# Editing an antibody against a MafI family immunity protein

The target was a MafI family immunity protein from Xanthomonadaceae.

Target sequence: MSRELSFIDKCIRGQELPDGIDGAVQAWHDDASIEMELSEYIGLTEEEYSAWLLDSSVILSVITARTNGQTFDEYIKGAMALPLAARGQGLSENSPVVKWLRRTGRIK

Starting Fv, with heavy (HC) and light (LC) chains each numbered sequentially: VH: EVQLVQSGAEVKKPGASVKVSCKASGYIFIEYGIYWVRQAPGQGLEWIGEIKILLKTTNFNEKFKSRATLTVDTSTSTAYLELSSLRSEDTAVYYCARGKALDYWGQGTLVTVSS VL: DIQMTQSPSSLSASVGDRVTITCKASQNINSRLAWFQQKPGKAPKGLIRSASTLMSGVPSRFSGSGSGTDFTLTISSLQPEDFATYYCQQQNSRPLTFGQGTKVEIK

Backbone model:
């Protein structure tokens, strides 16, 4: 039984930094006693996990979305609606995650 | 169903190199590491090394570090072990296995090194 | 490097017997120990992870116990299909090391 906060939960609470994600992935890979899937261990929904596998920088968007009380899709849709000058890093039209979201019909 | 399917048997001369393939199916390839283990005839199991595909990192048993290379091709879900400067004592069955638990294994690839 | 020593090297037992195989680590590996079964001509198959957790599809007659340096694999009622060689492996630190194996023969 795991009572530990996920990596994402720790980031939201200020107990971890997002750039520590590789360390969390490393710990999961090295410890066979961790029976849960990687997505559960990190704390990602199925959609967030799929996006993160395409572009690891997505983790920042996930944390921001949850801090705002938004789904990942809601956050990205809102960010993409902003003028280019006001968009955050990694949300360009050429980003693999933005292309994937458009291809899957999640944003326009 | 998770499957790991390895390339066929190889016969090599001392000093040559061999490259064994391990094609994975039935799961998300980059999610798990691939571990390589060998077994000389009539002997036990020996860990060669591992590749953590998502992290793009490798770890090697020091015995093999100077001669072994682990790579992946994510477009074909295939991992590769290359072992160079082969010696007769490298004759073994070479296995790939999935993840930290080594829960699924390939069928093995016999590599025979003889003059 | 952490050395893993299995006992016994081989054993013979009858169907229905309780079989116990031990594995000792040269230093503390907590519970980071796995057990594997290998039948002649076949790849190894995972049985136990984390010292005591049964892997998927493994019959409940197999169990593992121990922590630290001393570990045990138990087959509560030996079946004819359990003829095999059994290996322990420590997963605490690199290099990952296996025990030398225990061959189980059915009389």
């Amino acid at each position: 039984m795991s009572r530990e906060l996920s990596f994402i939960d720790k980031c939201i609470r200020g107990q971890e930094l997002p750039d520590g994600i590789d360390g969390a992935v490393q710990a999961w890979h090295d410890d066979a006693s961790i029976e849960m899937e990687l997505s559960e261990y990190i704390g990602l929904t199925e959609e967030e996990y799929s996006a993160w596998l395409l572009d690891s920088s997505v983790i920042l968007s996930v944390i921001t979305a949850r801090t705002n009380g938004q789904t990942f899709d809601e956050y990205i849709k809102g960010a993409m609606a902003l003028p280019l000058a006001a968009r955050g890093q990694g949300l360009s039209e050429n980003s693999p995650v933005v292309k994937w979201l458009r291809r899957t019909g999640r944003i326009k | 169903e998770v499957q790991l399917v390895q390339s066929g048997a190889e016969v090599k001369k001392p000093g040559a190199s061999v490259k064994v393939s391990c094609k994975a199916s039935g799961y998300i390839f980059i999610e798990y590491g691939i571990y390589w283990v060998r077994q000389a005839p009539g002997q036990g199991l020996e860990w060669i090394g591992e590749i953590k595909i998502l992290l793009k990192t490798t770890n090697f048993n020091e015995k093999f570090k100077s001669r072994a290379t682990l790579t992946v091709d994510t477009s074909t879900s295939t991992a590769y072990l290359e072992l160079s400067s082969l010696r007769s004592e490298d004759t073994a069955v070479y296995y790939c296995a999935r993840g930290k638990a080594l829960d699924y294994w390939g069928q093995g690839t016999l590599v025979t090194v003889s003059s | 490097d952490i050395q893993m020593t299995q006992s016994p090297s081989s054993l013979s037992a009858s169907v229905g017997d309780r079989v116990t195989i031990t594995c000792k680590a040269s230093q503390n590996i907590n519970s980071r120990l796995a057990w594997f079964q290998q039948k002649p001509g076949k790849a190894p198959k995972g049985l136990i992870r984390s010292a005591s957790t049964l892997m998927s599809g493994v019959p409940s007659r197999f169990s593992g116990s121990g922590s630290g340096t001393d570990f045990t694999l138990t087959i509560s009622s030996l079946q004819p299909e359990d003829f095999a060689t059994y290996y322990c492996q420590q997963q605490n630190s690199r290099p990952l090391t296996f025990g030398q194996g225990t061959k189980v023969e059915i009389k």

All structures and effects on binding were predicted by computer, not measured.

## HC E50H/L55H and LC T53R

The first candidate, HC E50H/L55H with LC T53R, ranked far below the starting design and had no reliable pose. HC E50 had sat near the like-charged target D30, so replacing it might have offered relief. However, the candidate also replaced HC L55, which lay against target D22, V25 and Q26, and LC T53, which hydrogen-bonded to target E35.

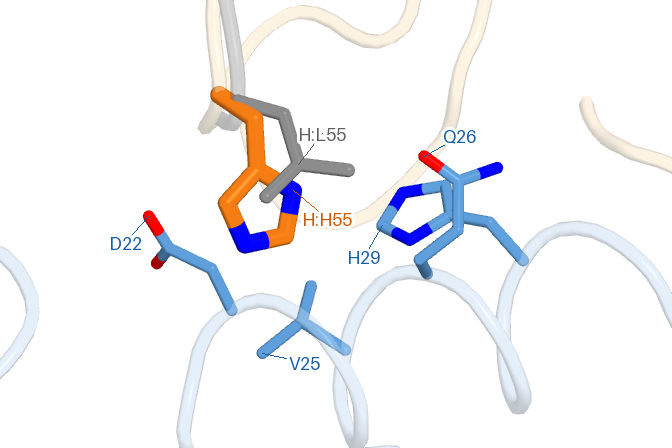
HC L55H overlaid on the earlier pose near target D22, V25 and Q26, with the old side chain gray, the new one orange and target residues blue. Each close-up shows one of several predicted models, with close polar atoms joined by dashes; a bond that most other predictions lack is treated as absent in the text.

## HC E31S/E50K and LC T53I

Predicted affinity was much lower for HC E31S/E50K with LC T53I, and the placement was uncertain. HC E31 had packed against and hydrogen-bonded to target Y49, which a short serine might not reach. Isoleucine lacks the hydroxyl that LC T53 offered target E35, and the new lysine may have repelled nearby HC K52.

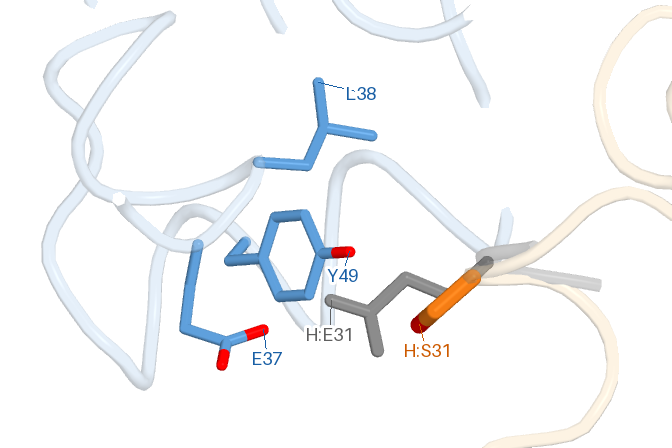
HC E31S overlaid on the earlier pose near target E37, L38 and Y49.

## HC I28V/L54P/L55V

HC I28V/L54P/L55V was predicted to bind far more weakly, without a settled pose. HC I28 had touched target L53, while the CDR-H2 leucines had covered target W52 and L53 and the patch around V25. Every replacement was smaller, and proline also constrains the backbone, so lost hydrophobic packing was a plausible cause.

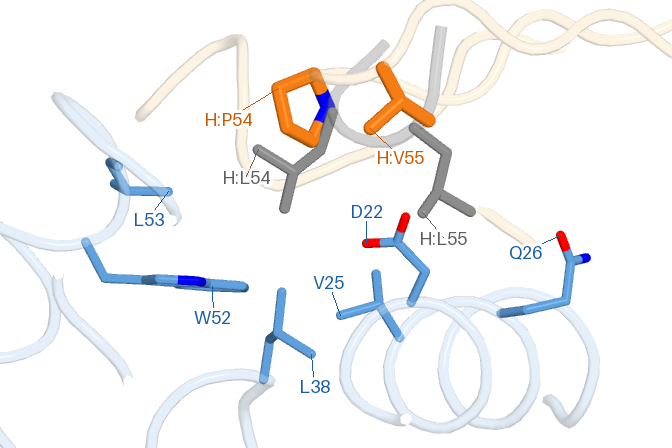
HC L54P/L55V overlaid on the earlier pose near target V25, W52 and L53.

## HC K52R and LC S31N

Combining HC K52R with LC S31N lowered the ranking sharply and left the pose in doubt. HC K52 had rested on target H29 and formed a salt bridge with D30. Arginine keeps the charge, but its broad guanidinium may have fitted poorly. LC S31 had no stable contact, making the lysine edit the likelier, though unproven, cause.

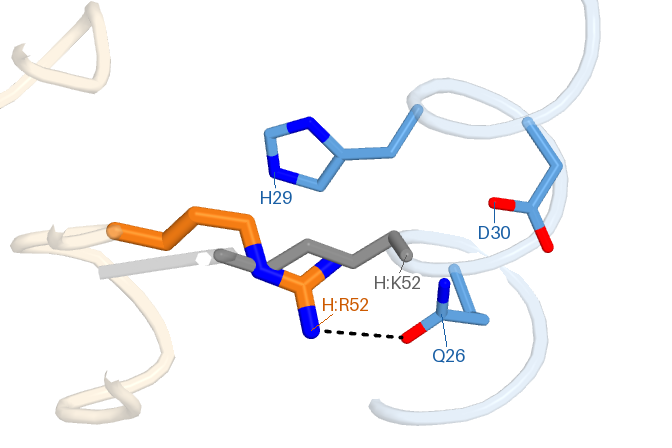
HC K52R near target Q26, H29 and D30.

## HC Y32E/E50R/L55R

With HC Y32E/E50R/L55R, predicted affinity fell steeply and no dependable complex emerged. HC Y32 had packed against target W28 and hydrogen-bonded to E37, so glutamate risked placing one acid beside another. Arginine at HC 55 also brought a charge to the partly nonpolar patch around target V25.

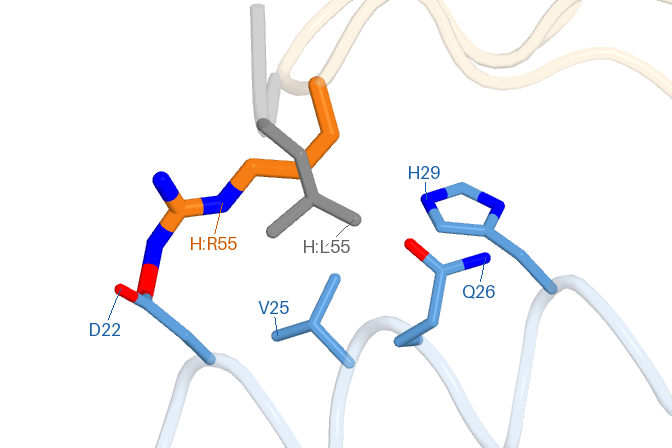
HC L55R near target D22, V25 and Q26.

## HC I28L/L55G

HC I28L/L55G also ranked much lower, with no convincing placement. Leucine preserved the hydrophobic character of HC 28 beside target L53. Glycine was the more drastic change, removing the whole side chain that had covered target D22, V25 and Q26 and perhaps loosening the loop.

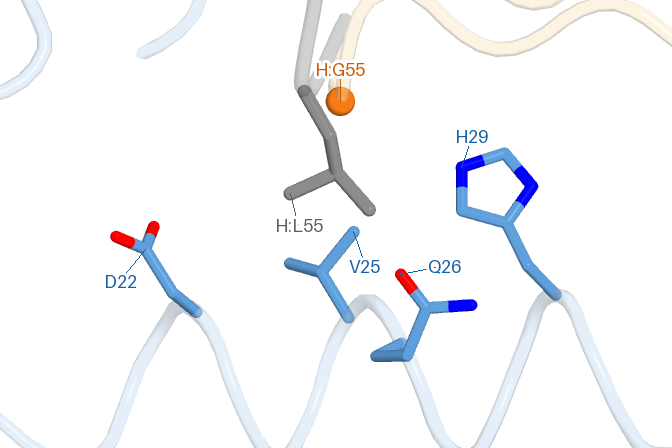
HC L55G near target D22, V25 and Q26.

## HC Y32N/G33S/L54I

HC Y32N/G33S/L54I was predicted to bind far more tightly and became the working design. HC N32 gave up the tyrosine's packing and hydrogen bond, merely grazing target W28 and H29. HC S33 brushed target H29 as glycine had, and HC I54 still covered target W52 and L53. HC K100 even lost packing against target H29, D31 and A32. The contacts did not explain the gain, and no single edit could be credited.

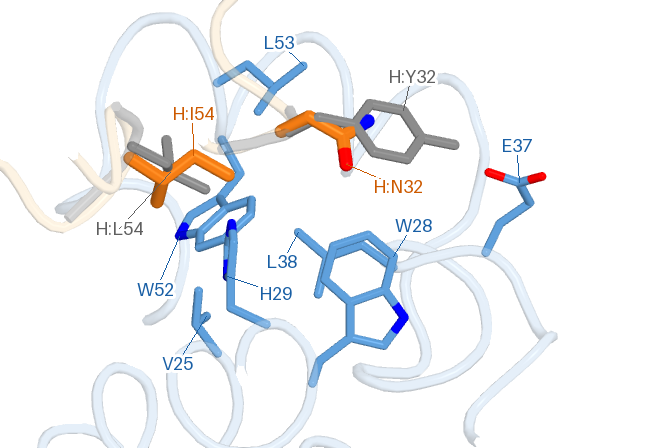
HC Y32N/L54I near target W28, H29, E37, W52 and L53.

## HC N32Y/I53P/I54L

Against this new working design, HC N32Y/I53P/I54L ranked far lower and lacked a reliable pose. It restored the original residues facing target W28 and W52, possibly undoing the previous gain. HC I53 had no lasting target contact, but proline there could have bent CDR-H2 out of position.

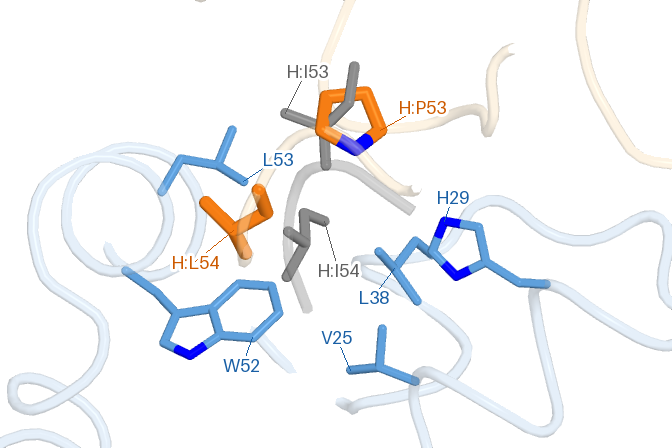
HC I53P/I54L overlaid on the earlier pose near target V25, W52 and L53.

## HC S33H and LC R49H

Predicted affinity was lower for HC S33H with LC R49H. HC H33 gained packing and a hydrogen bond with target H29, and HC K100 recovered its packing, although HC E31 lost its backbone hydrogen bond to target H29. The framework residue LC R49 had formed a salt bridge with target E35 and a hydrogen bond to the A32 backbone; the shorter, mostly neutral histidine only packed against A32. The losses may have outweighed the gains.

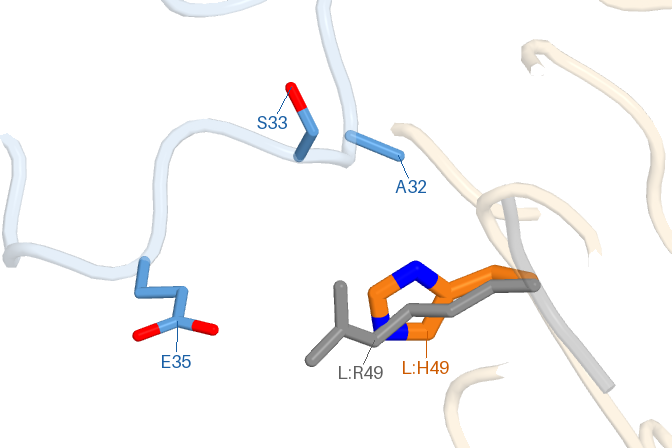
LC R49H near target A32, S33 and E35.

## HC N32W/I54L and LC R32K

HC N32W/I54L with LC R32K was predicted to bind much more weakly, in no well-defined orientation. Tryptophan may have crowded target W28 and H29, which asparagine had only skimmed, and leucine changed the branching against W52 and L53. Lysine kept the charge of LC R32, but perhaps not the geometry of its salt bridge with target D31.

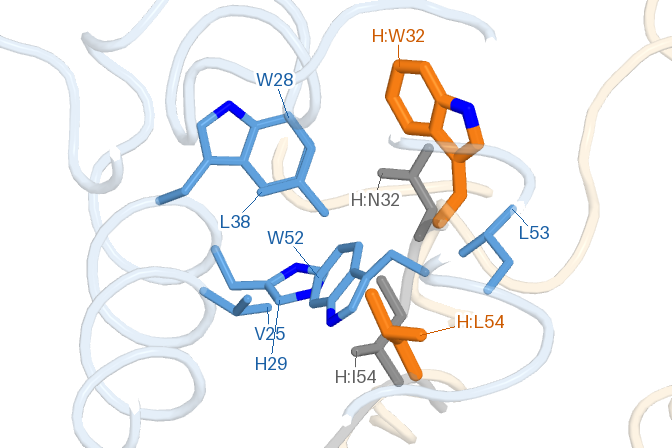
HC N32W/I54L near target W28, H29, W52 and L53.

## HC S33Y/K100N and LC T53E

The ranking dropped heavily for HC S33Y/K100N with LC T53E, and the pose became uncertain. HC K100, in CDR-H3, had hydrogen-bonded to the backbone of target W28, D31 and I34. A lysine's ammonium group suits such a cluster of carbonyls, whereas asparagine is short and neutral. The other edits added bulk near target H29 and a like charge near E35.

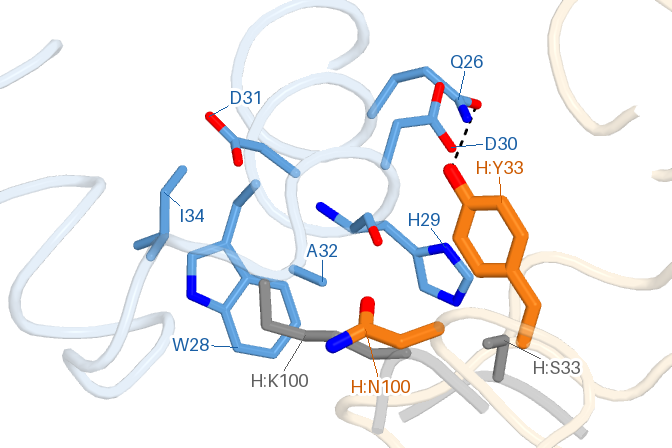
HC S33Y/K100N near target W28, H29, D31 and I34.

## HC N32R and LC R49K/S50H

HC N32R with LC R49K/S50H had far lower predicted affinity and no trustworthy pose. Larger side chains replaced HC N32 and LC S50, which had lightly touched target W28/H29 and A32/S33, respectively. Lysine may also have been unable to bridge target E35 and the A32 backbone as LC R49 had.

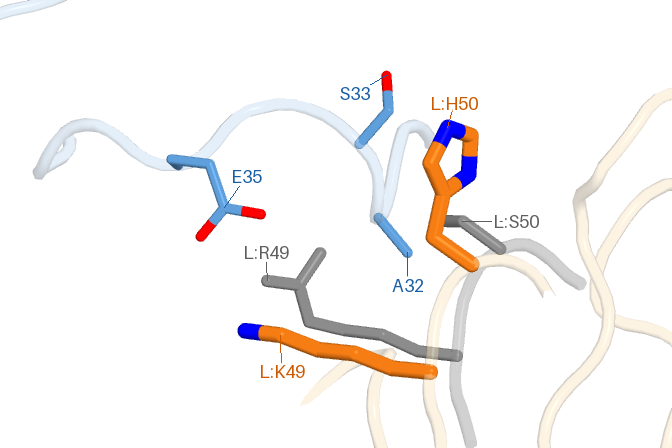
LC R49K/S50H near target A32, S33 and E35.

## HC S33G/K52R/I54L

HC S33G/K52R/I54L ranked well below the working design, a large drop with no secure placement. It reverted the residues beside target H29 and W52 and again replaced the lysine paired with D30. Keeping HC N32 was not enough to sustain the earlier gain in this combination.

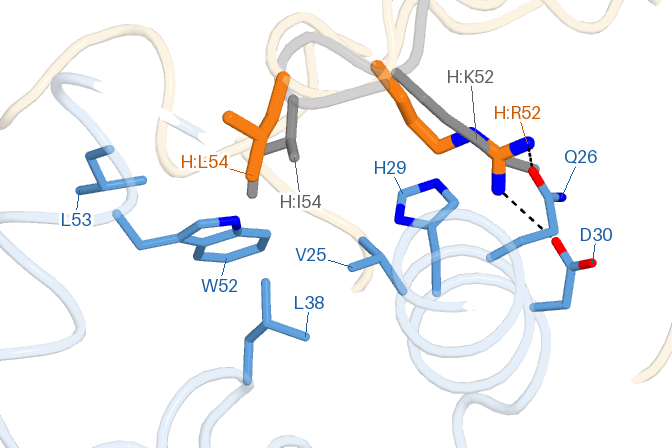
HC K52R/I54L near target H29, D30, W52 and L53.

## HC I30L/S33D

Much weaker binding was predicted for HC I30L/S33D. HC L30 still touched target L53, HC D33 packed against and hydrogen-bonded to target H29, and HC K100 regained packing. However, HC K52 lost its packing on target H29. As with histidine at HC 33, closer contact with that ring brought no overall benefit; the added acid may also have suited this acidic surface poorly.

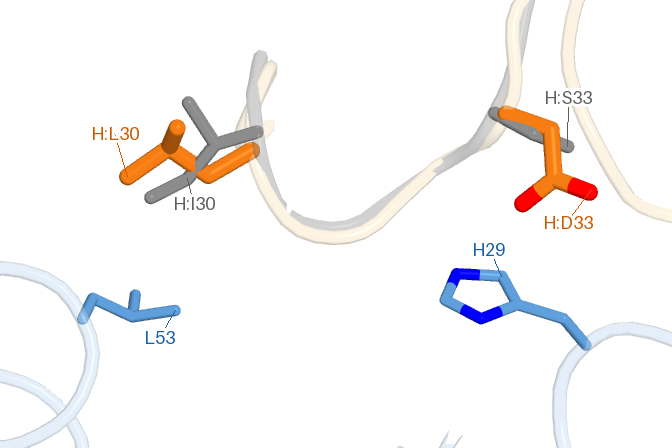
HC I30L/S33D near target H29 and L53.

## HC L55Y and LC R32H

For HC L55Y with LC R32H, predicted affinity was far lower and the pose unresolved. Tyrosine may have been too large for the leucine's place against target D22, V25 and Q26. Histidine, usually uncharged, was also unlikely to preserve the salt bridge from LC R32 to target D31.

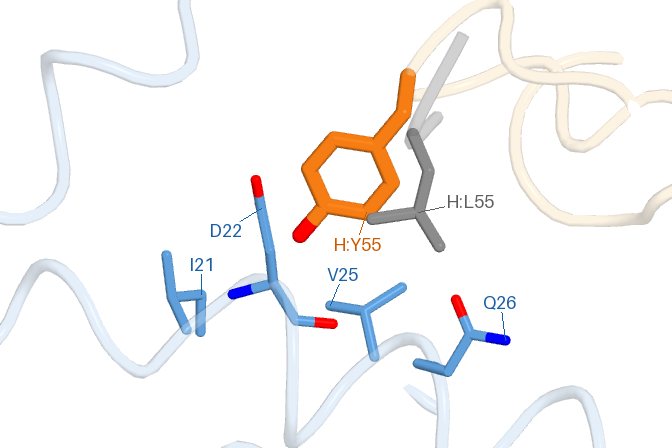
HC L55Y overlaid on the earlier pose near target D22, V25 and Q26.

## HC I54Y and LC S50V

HC I54Y with LC S50V ranked higher and became the working design. HC Y54 kept an aromatic partner in target W52 but gave up L53. LC V50 packed against target S33 and E35, where serine had only skimmed A32 and S33, and HC K100 regained its packing. Meanwhile, LC R49 lost its salt bridge and hydrogen bond, and HC E31 its backbone hydrogen bond to target H29. A closer fit may have compensated, though neither edit was tested alone.

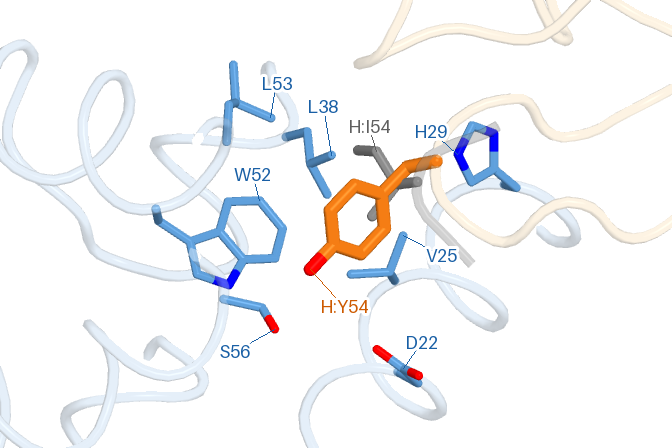
HC I54Y near target V25, W52, L53 and S56.

## HC E50P/K52R

HC E50P/K52R was predicted to bind far more weakly than the updated working design, with no credible pose. Proline removed the like charge near target D30 but may have distorted the strand leading into CDR-H2. Arginine once more replaced the lysine that met target H29 and D30.

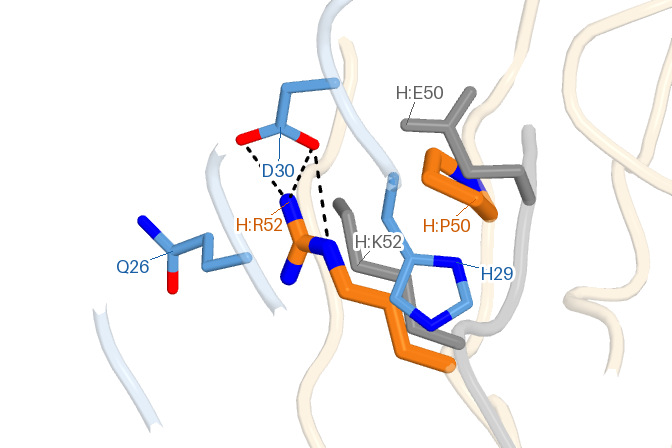
HC E50P/K52R near target Q26, H29 and D30.

## HC E31G and LC R94K

HC E31G with LC R94K left the ranking essentially unchanged, and the working design was retained. Glycine lost the hydrogen bond and packing with target Y49, though HC I28 now packed there. LC K94 formed a salt bridge with target D30, which arginine had only grazed, while LC Q91 lost its packing on target A32. These changes may have roughly cancelled.

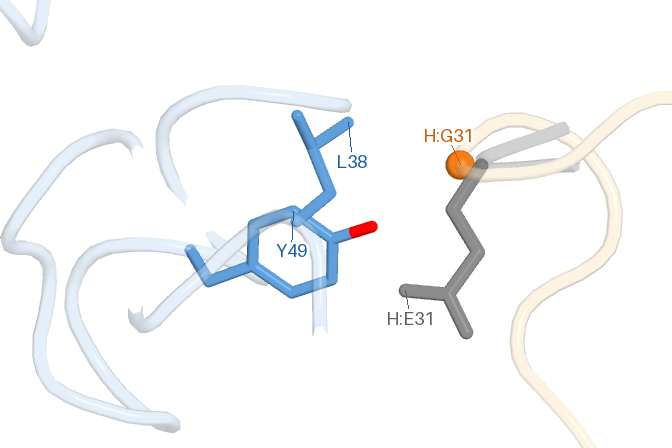
HC E31G near target L38 and Y49.

## The final design

The best design carried HC Y32N/G33S/L54Y and LC S50V relative to the start. It ranked far higher, with a confidently predicted interface.

Final sequence: VH: EVQLVQSGAEVKKPGASVKVSCKASGYIFIENSIYWVRQAPGQGLEWIGEIKIYLKTTNFNEKFKSRATLTVDTSTSTAYLELSSLRSEDTAVYYCARGKALDYWGQGTLVTVSS VL: DIQMTQSPSSLSASVGDRVTITCKASQNINSRLAWFQQKPGKAPKGLIRVASTLMSGVPSRFSGSGSGTDFTLTISSLQPEDFATYYCQQQNSRPLTFGQGTKVEIK

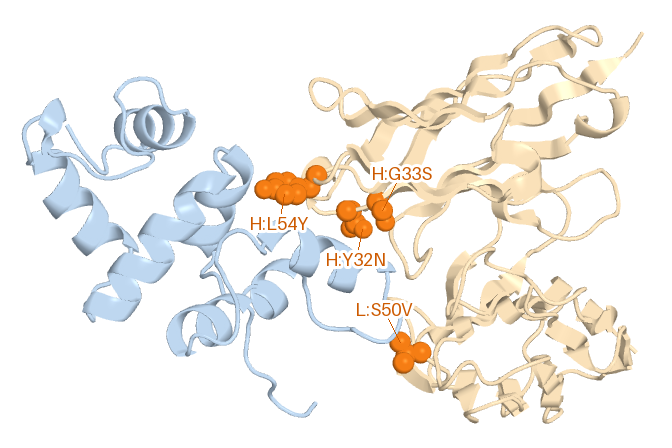
The final complex, with the target pale blue, the binder pale orange and side chains that differ from the start as orange spheres.

## What this target wants

The predictions favored positive side chains against the target's acidic stretch and exposed backbone: HC K52 at target H29 and D30, LC R32 at target D31 and S33, and HC K100 at the backbone of target W28, D31 and I34. Hydrophobic packing accompanied them, with HC I30 on target L53, aromatic HC Y54 on target W52, and medium-sized HC L55 on target D22, V25 and Q26. Around target E35, the favored arrangement was a compact LC V50, a hydroxyl at LC T53 and packing from LC R49. Small polar residues suited HC 32 and 33, while the contact from HC E31 to target Y49 appeared negotiable.

The predictions argued against bulky or charged residues at HC 32 and 33, proline in or beside CDR-H2, and replacing HC K52, HC L55, HC K100 or LC R32, even conservatively where that was tried. No candidate that replaced HC E50 ranked higher, despite its like charge near target D30. Because edits always came in groups, these preferences remained inferences, and an added hydrogen bond or salt bridge did not by itself signal higher predicted affinity.